How can a binder grip a surface where positive and negative charges lie among exposed hydrophobic side chains? That is the problem posed by this site on a nitrogen fixation-related protein from Alphaproteobacteria. Covering nonpolar groups is generally favorable, but charged groups that lose their water need suitable partners.

Target sequence: MTGASFRIAVASQNFRTITPHAGKTRRWLVFDCEEDSGAIVPADRLDLPRGMAIHDWGDRADPHPLFEMDAVIVASCGAGFLRRLGRHGVRVAVAATPDPEAEVANFLASGAMQTPFEVYLADTMARAAANHAH

The binder is a nanobody (VHH), with three variable loops, CDR1 to CDR3, on a framework.

Starting sequence: QVQLAETGGGLVQPGGARTLSCAASESISGFIVMGWYRQAPGKPRELVAEIAIYGGPEYGDSLKGRFTISRDNAANTVNLQMNNLAPEDTALYYCNAVRARRRGAIEYWGQGTQVTVSS

Here is the predicted structure of the unmutated complex.
Amino acid sequence: MTGASFRIAVASQNFRTITPHAGKTRRWLVFDCEEDSGAIVPADRLDLPRGMAIHDWGDRADPHPLFEMDAVIVASCGAGFLRRLGRHGVRVAVAATPDPEAEVANFLASGAMQTPFEVYLADTMARAAANHAH
Amino acid sequence: QVQLAETGGGLVQPGGARTLSCAASESISGFIVMGWYRQAPGKPRELVAEIAIYGGPEYGDSLKGRFTISRDNAANTVNLQMNNLAPEDTALYYCNAVRARRRGAIEYWGQGTQVTVSS
């Protein structure tokens, strides 16, 4: 098997659906994904200690479990969240529905992991800046 | 192999100023972000300032506008001007640079330069 594998975390305070407030969220569903087969396998649940939500972690450079992901999927996020994940090479996608496995599948089918990271980042930060200007 | 070299550290009086400089062994235009972090004893390494290819400078939350980051393309450096230094600014200051890959990013770190604000 020569296909790429990805690790994707989904913000989920209840461990069932995608929930809002990604920067404050300490709970994440983790999926192992294989590009060729399309397999999406529940791999882990993160229940981060107090102080380790991305908002509370701030601009610390220390290792963080979310910085080890290829991507995270959230209900919504602000520019600060995008910047913090982006500088660690982690893509951020915004879910259209609350179904974690469906949204992981949609993300992989979108071709997002095939987009060069610098292209992803430029597009993402441009969109965030445009929304903030209003 | 990217090399980042910090200069400008040393001992400084409270209220004083310092400019730190980070020279890169490759063109700084090849990094999506460059910046400065610092680490005081017993504390986590924290962002001081960064400057991205697609944005203006961003600063760490606790710096109260005393620091300014700038990019000097002619000198191939990223500089940190620090003003009104206080004992809490005593730390090892690290240059950081991030290069994009097709998937994800690679981070590079300098060895650090010590800034010590004497009482």

Numbering is sequential along each chain and follows no antibody scheme. All structures, and whether each change helps or hurts binding, come from computation and have not been checked by experiment. The starting design, which has no reliable modelled placement on the target, serves as the current lead until a variant improves on it.

Problem 1. What happens when V98K and E107D add a positive charge and shorten an acidic side chain in the binder's CDR3?

Solution. The variant is predicted to bind more weakly and is dropped. Neither design settles into a dependable position, so contacts cannot explain the result, and neither substitution can be blamed alone.

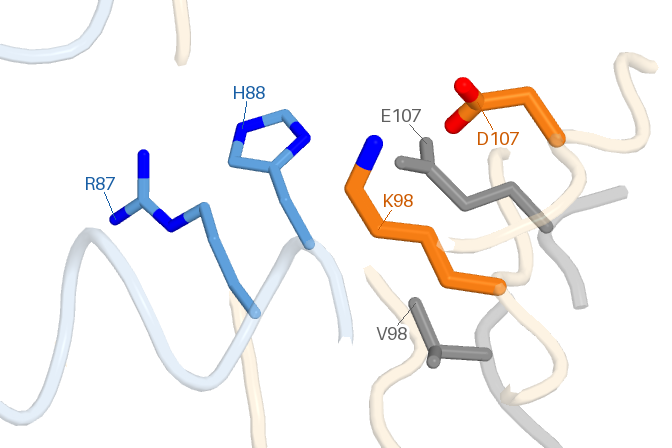
V98K and E107D, with old side chains in gray, new ones in orange, and target Arg87 and His88 in blue. These views use one predicted model apiece and draw its polar contacts as dashes; the text follows the consensus of the predictions, so the two can differ.

Problem 2. G104F replaces a flexible CDR3 glycine with a bulky aromatic residue. How does binding respond?

Solution. Weaker binding is predicted, and Gly104 stays. Placement is uncertain both before and after, leaving the cause unknown.

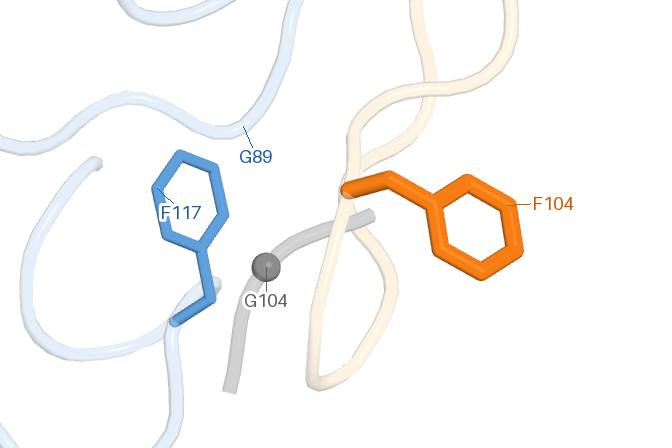
G104F beside target Gly89 and Phe117.

Problem 3. What follows from A100P, which restricts the CDR3 backbone?

Solution. This variant is predicted to bind more weakly, so the starting design remains the current lead. Proline also removes a backbone hydrogen-bond donor, but neither design offers trustworthy contacts to show whether that matters.

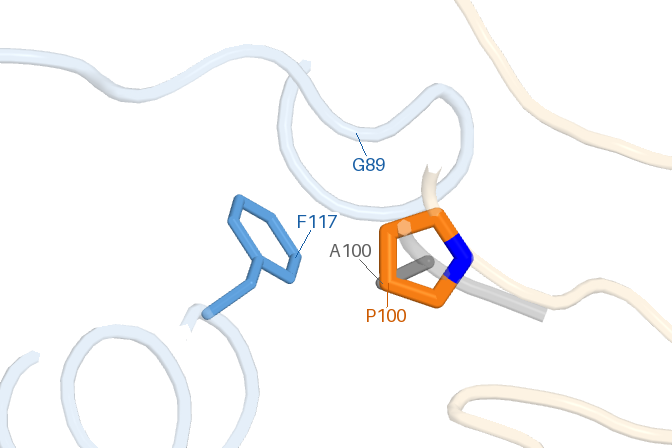
A100P near target Gly89 and Phe117, with the old binder overlaid on the new pose.

Problem 4. A100K puts a long, positive side chain at the same position. What is the effect?

Solution. The design is predicted to bind more tightly and becomes the current lead. A defined complex now emerges, with binder Lys100 resting against target Gly89 and Phe117. Lysine's hydrocarbon stem plausibly reaches a surface that alanine is too short to cover.

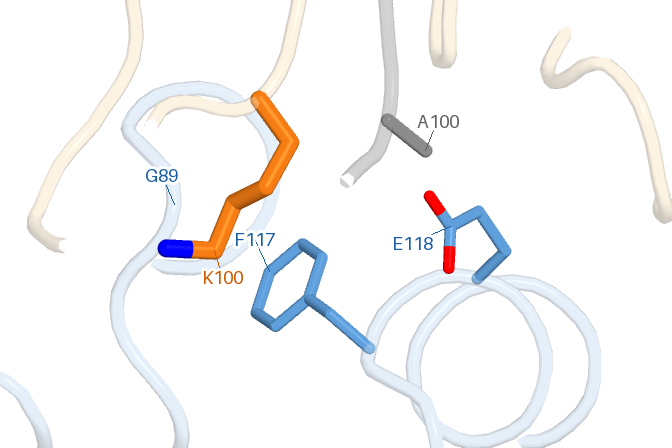
A100K with target Gly89, Phe117 and Glu118.

Problem 5. How does K100R, which keeps that charge, compare?

Solution. It is predicted to bind far more weakly, and Lys100 is retained. The defined arrangement against target Gly89 and Phe117 disappears. Positive charge alone is evidently insufficient, and arginine's broad guanidinium group may not fit where the slimmer lysine does.

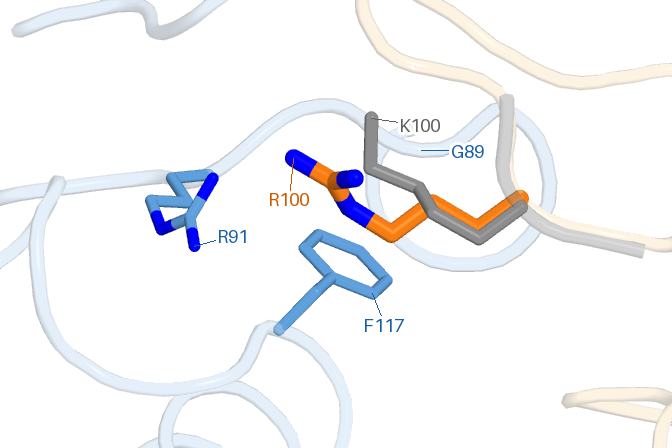
K100R with target Gly89, Arg91 and Phe117.

Problem 6. This round pairs I32V in CDR1 with Y54E in CDR2. Which way does binding move?

Solution. The pair is predicted to bind more weakly and is discarded. In the current lead, binder Ile32 touches target Phe117, Glu118 and Leu121, while binder Tyr54 lies against target Glu118 and Ala122. The variant has no clear placement. Reduced hydrophobic contact or a new negative charge beside Glu118 could be responsible, but this round cannot separate them.

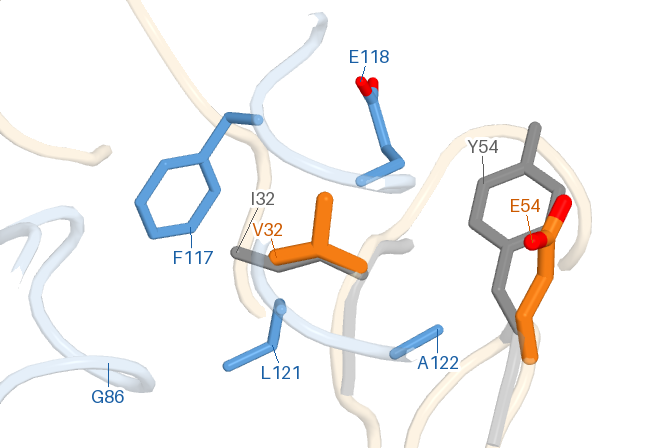
I32V and Y54E with target Phe117, Glu118, Leu121 and Ala122.

Problem 7. What does N96S, a smaller polar side chain at the base of CDR3, do?

Solution. Predicted binding is about the same, and the current lead keeps Asn96. Asparagine forms a hydrogen bond with target Arg87, which serine only grazes. That bond therefore seems to contribute little on balance.

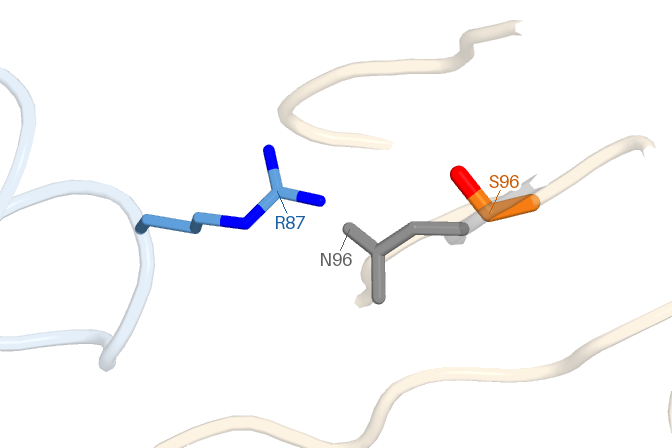
N96S beside target Arg87.

Problem 8. Suppose I32V is combined with A105K, a longer, charged residue in CDR3. What results?

Solution. Much weaker binding is predicted, and neither substitution is kept. Binder Ala105 nestles against target His88, their backbones joined by a hydrogen bond, whereas the variant cannot be placed with confidence. Lysine may disturb this close approach, although the trimming of binder Ile32 prevents a clean attribution.

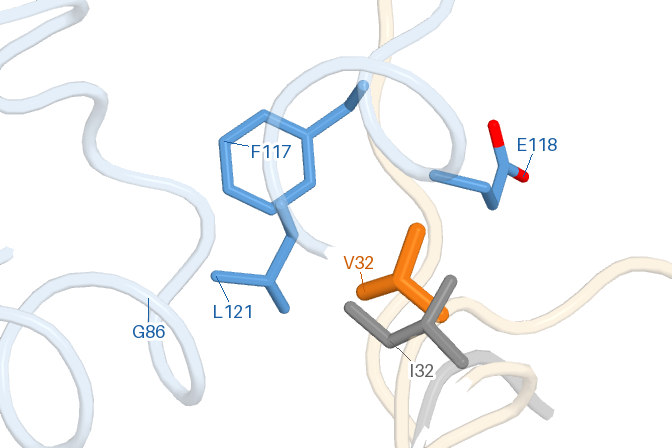
I32V with target Gly86, Phe117, Glu118 and Leu121.

Problem 9. G104A adds a methyl group to CDR3. How does the design fare?

Solution. It is predicted to bind far more weakly, so glycine stays. Binder Gly104 only brushes target Phe67, His88 and Gly89, yet alanine leaves no dependable complex. Since phenylalanine also fared worse in the starting design, the loop may need glycine's small size or backbone freedom.

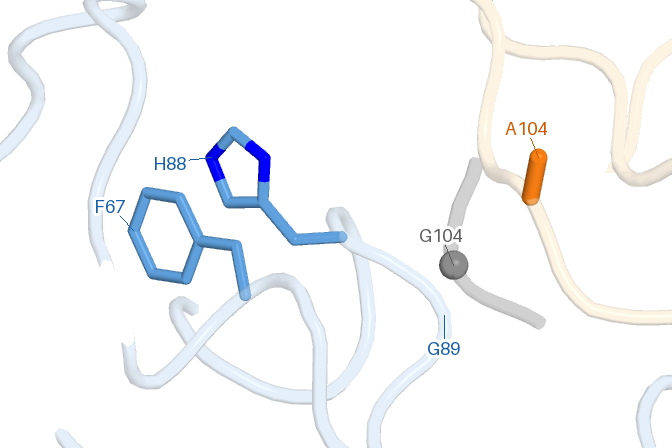
G104A overlaid on the earlier design's pose, near target Phe67, His88 and Gly89.

Problem 10. What comes of V98I, which enlarges a branched CDR3 side chain by one carbon?

Solution. The variant is predicted to bind more weakly and is set aside. Binder Val98 sits against target Arg87, and with isoleucine the placement becomes uncertain. Space here may be limited, consistent with the earlier variant containing V98K.

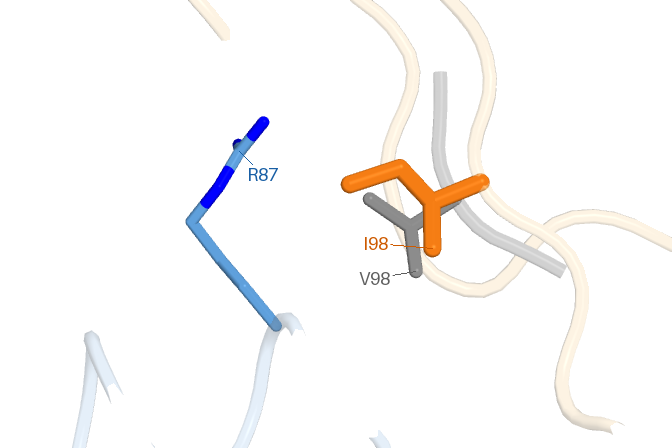
V98I beside target Arg87.

Problem 11. What does I32V do on its own?

Solution. The binder is predicted to bind more weakly, and Ile32 remains. Isoleucine meets target Phe117, Glu118 and Leu121, but valine yields no settled arrangement. The extra carbon probably helps fill this largely hydrophobic patch, and its removal may account for part of the losses in rounds 6 and 8.

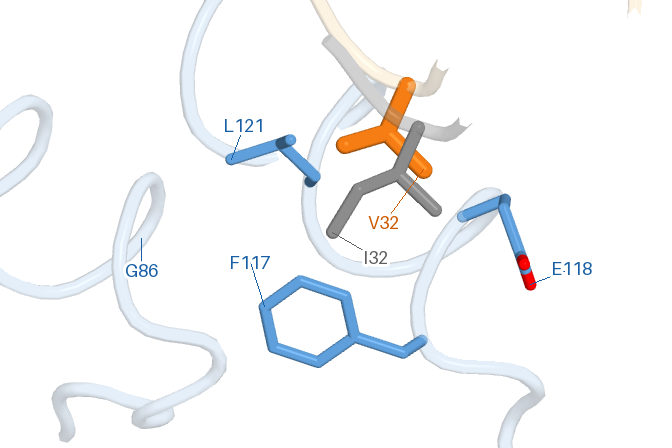
I32V near target Phe117, Glu118 and Leu121.

Problem 12. R103N exchanges a CDR3 arginine for a short, neutral amide. What is the outcome?

Solution. Predicted binding is far weaker, and the substitution is rejected. Binder Arg103 lies against target Glu68 and Asp70 and forms a salt bridge with Asp70, despite the like charge of nearby target Arg7. Asparagine gives no reliable complex, suggesting that these contacts outweigh the repulsion.

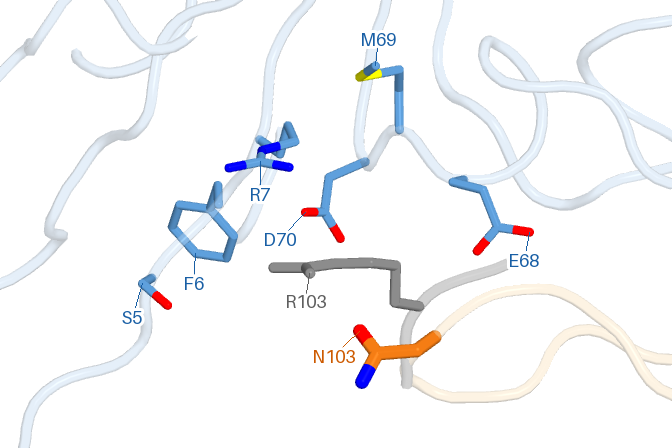
R103N with target Arg7, Glu68 and Asp70.

Problem 13. And what of R103F, which puts a large nonpolar ring there?

Solution. It too is predicted to bind far more weakly, leaving Arg103 in place. The defined fit against target Glu68 and Asp70 is again lost. Neither polarity nor bulk replaces arginine, so its combination of reach and charge probably matters.

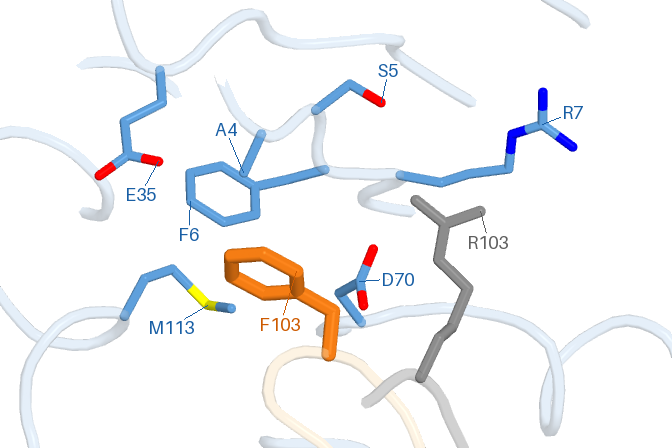
R103F with target Ser5, Phe6, Arg7 and Asp70.

Problem 14. E107Q removes a negative charge from CDR3 while roughly preserving shape. How does binding change?

Solution. The design is predicted to bind far more tightly and takes over as the current lead. Binder Glu107 forms a salt bridge with target Arg87, whereas Gln107 hydrogen-bonds to the backbone of target Ala61. Binder framework residue Tyr37 also gives up its hydrogen bond to Arg87, bonding instead to the backbone of target Asp59 and leaning on Ala61. Meanwhile, binder Glu50 gains contact with Arg87. The benefit may come from this wider exchange of partners, which the earlier E107D, still charged, need not have allowed.

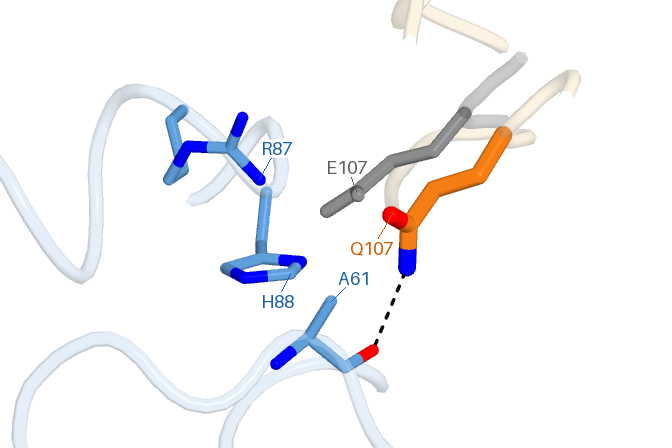
E107Q with target Ala61, Arg87 and His88.

Problem 15. In CDR2, A52L enlarges a nonpolar side chain and E58Y swaps an acid for an aromatic residue. What is their joint effect?

Solution. With both, the binder is predicted to bind more tightly, and both are kept. Binder Ala52 has no consistent target contact, but Leu52 reaches target Met125. Binder Tyr58 replaces the salt bridge from Glu58 to target Arg83 with a hydrogen bond and still lies against that arginine. Binder Tyr54 loses touch with target Ala122. Added nonpolar contact may outweigh these losses, though neither substitution can be credited separately.

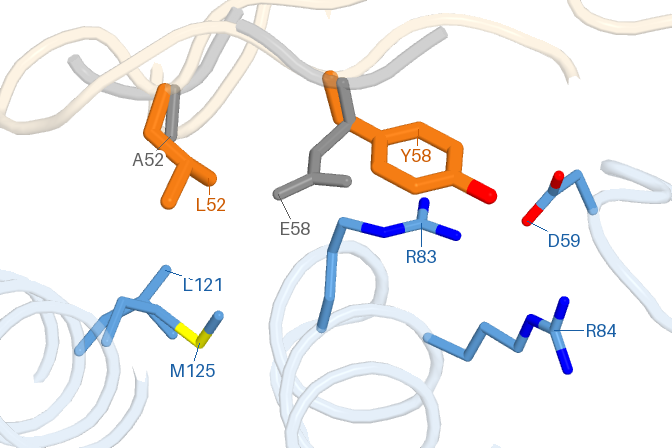
A52L and E58Y with target Arg83, Arg84, Leu121 and Met125.

The best design overall carries A52L, E58Y, A100K and E107Q. It has a confidently modelled interface and is predicted to bind far more tightly than the start.

Final sequence: QVQLAETGGGLVQPGGARTLSCAASESISGFIVMGWYRQAPGKPRELVAEILIYGGPYYGDSLKGRFTISRDNAANTVNLQMNNLAPEDTALYYCNAVRKRRRGAIQYWGQGTQVTVSS

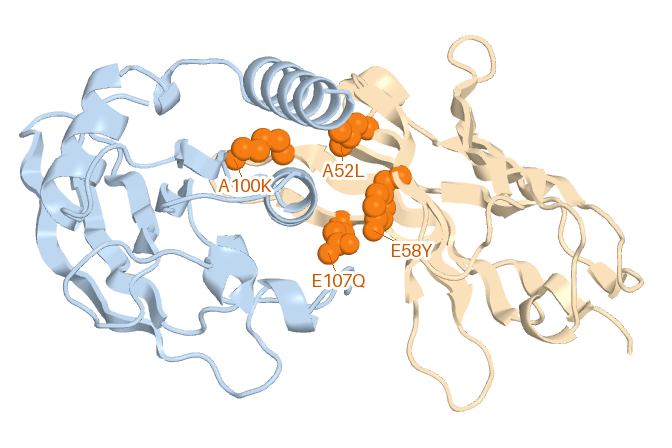
The whole final complex, with the target in pale blue, the binder in pale orange and side chains that differ from the start as orange spheres.

The predictions favor a binder that surrounds target Arg87 with mixed chemistry: nonpolar Ile32, Val33 and Val98, and acidic Glu50, which forms salt bridges with both target Arg87 and Arg83. Binder position 96 accepts asparagine or serine. Along the target helix bearing Phe117 and Met125, they favor binder Ile32 and Lys100 against the phenylalanine, and Leu52 against the methionine, tested only together with Tyr58.

Elsewhere in CDR3, they favor a long, positive Arg103 facing target Asp70, glycine at 104, and neutral Gln107 meeting the target backbone at Ala61. Binder Ala105 and Tyr54 appear worth keeping, though that evidence comes from paired substitutions. The predictions argue against shortening Ile32, enlarging Val98 or Gly104, putting proline or arginine at 100, and removing the charge at 103.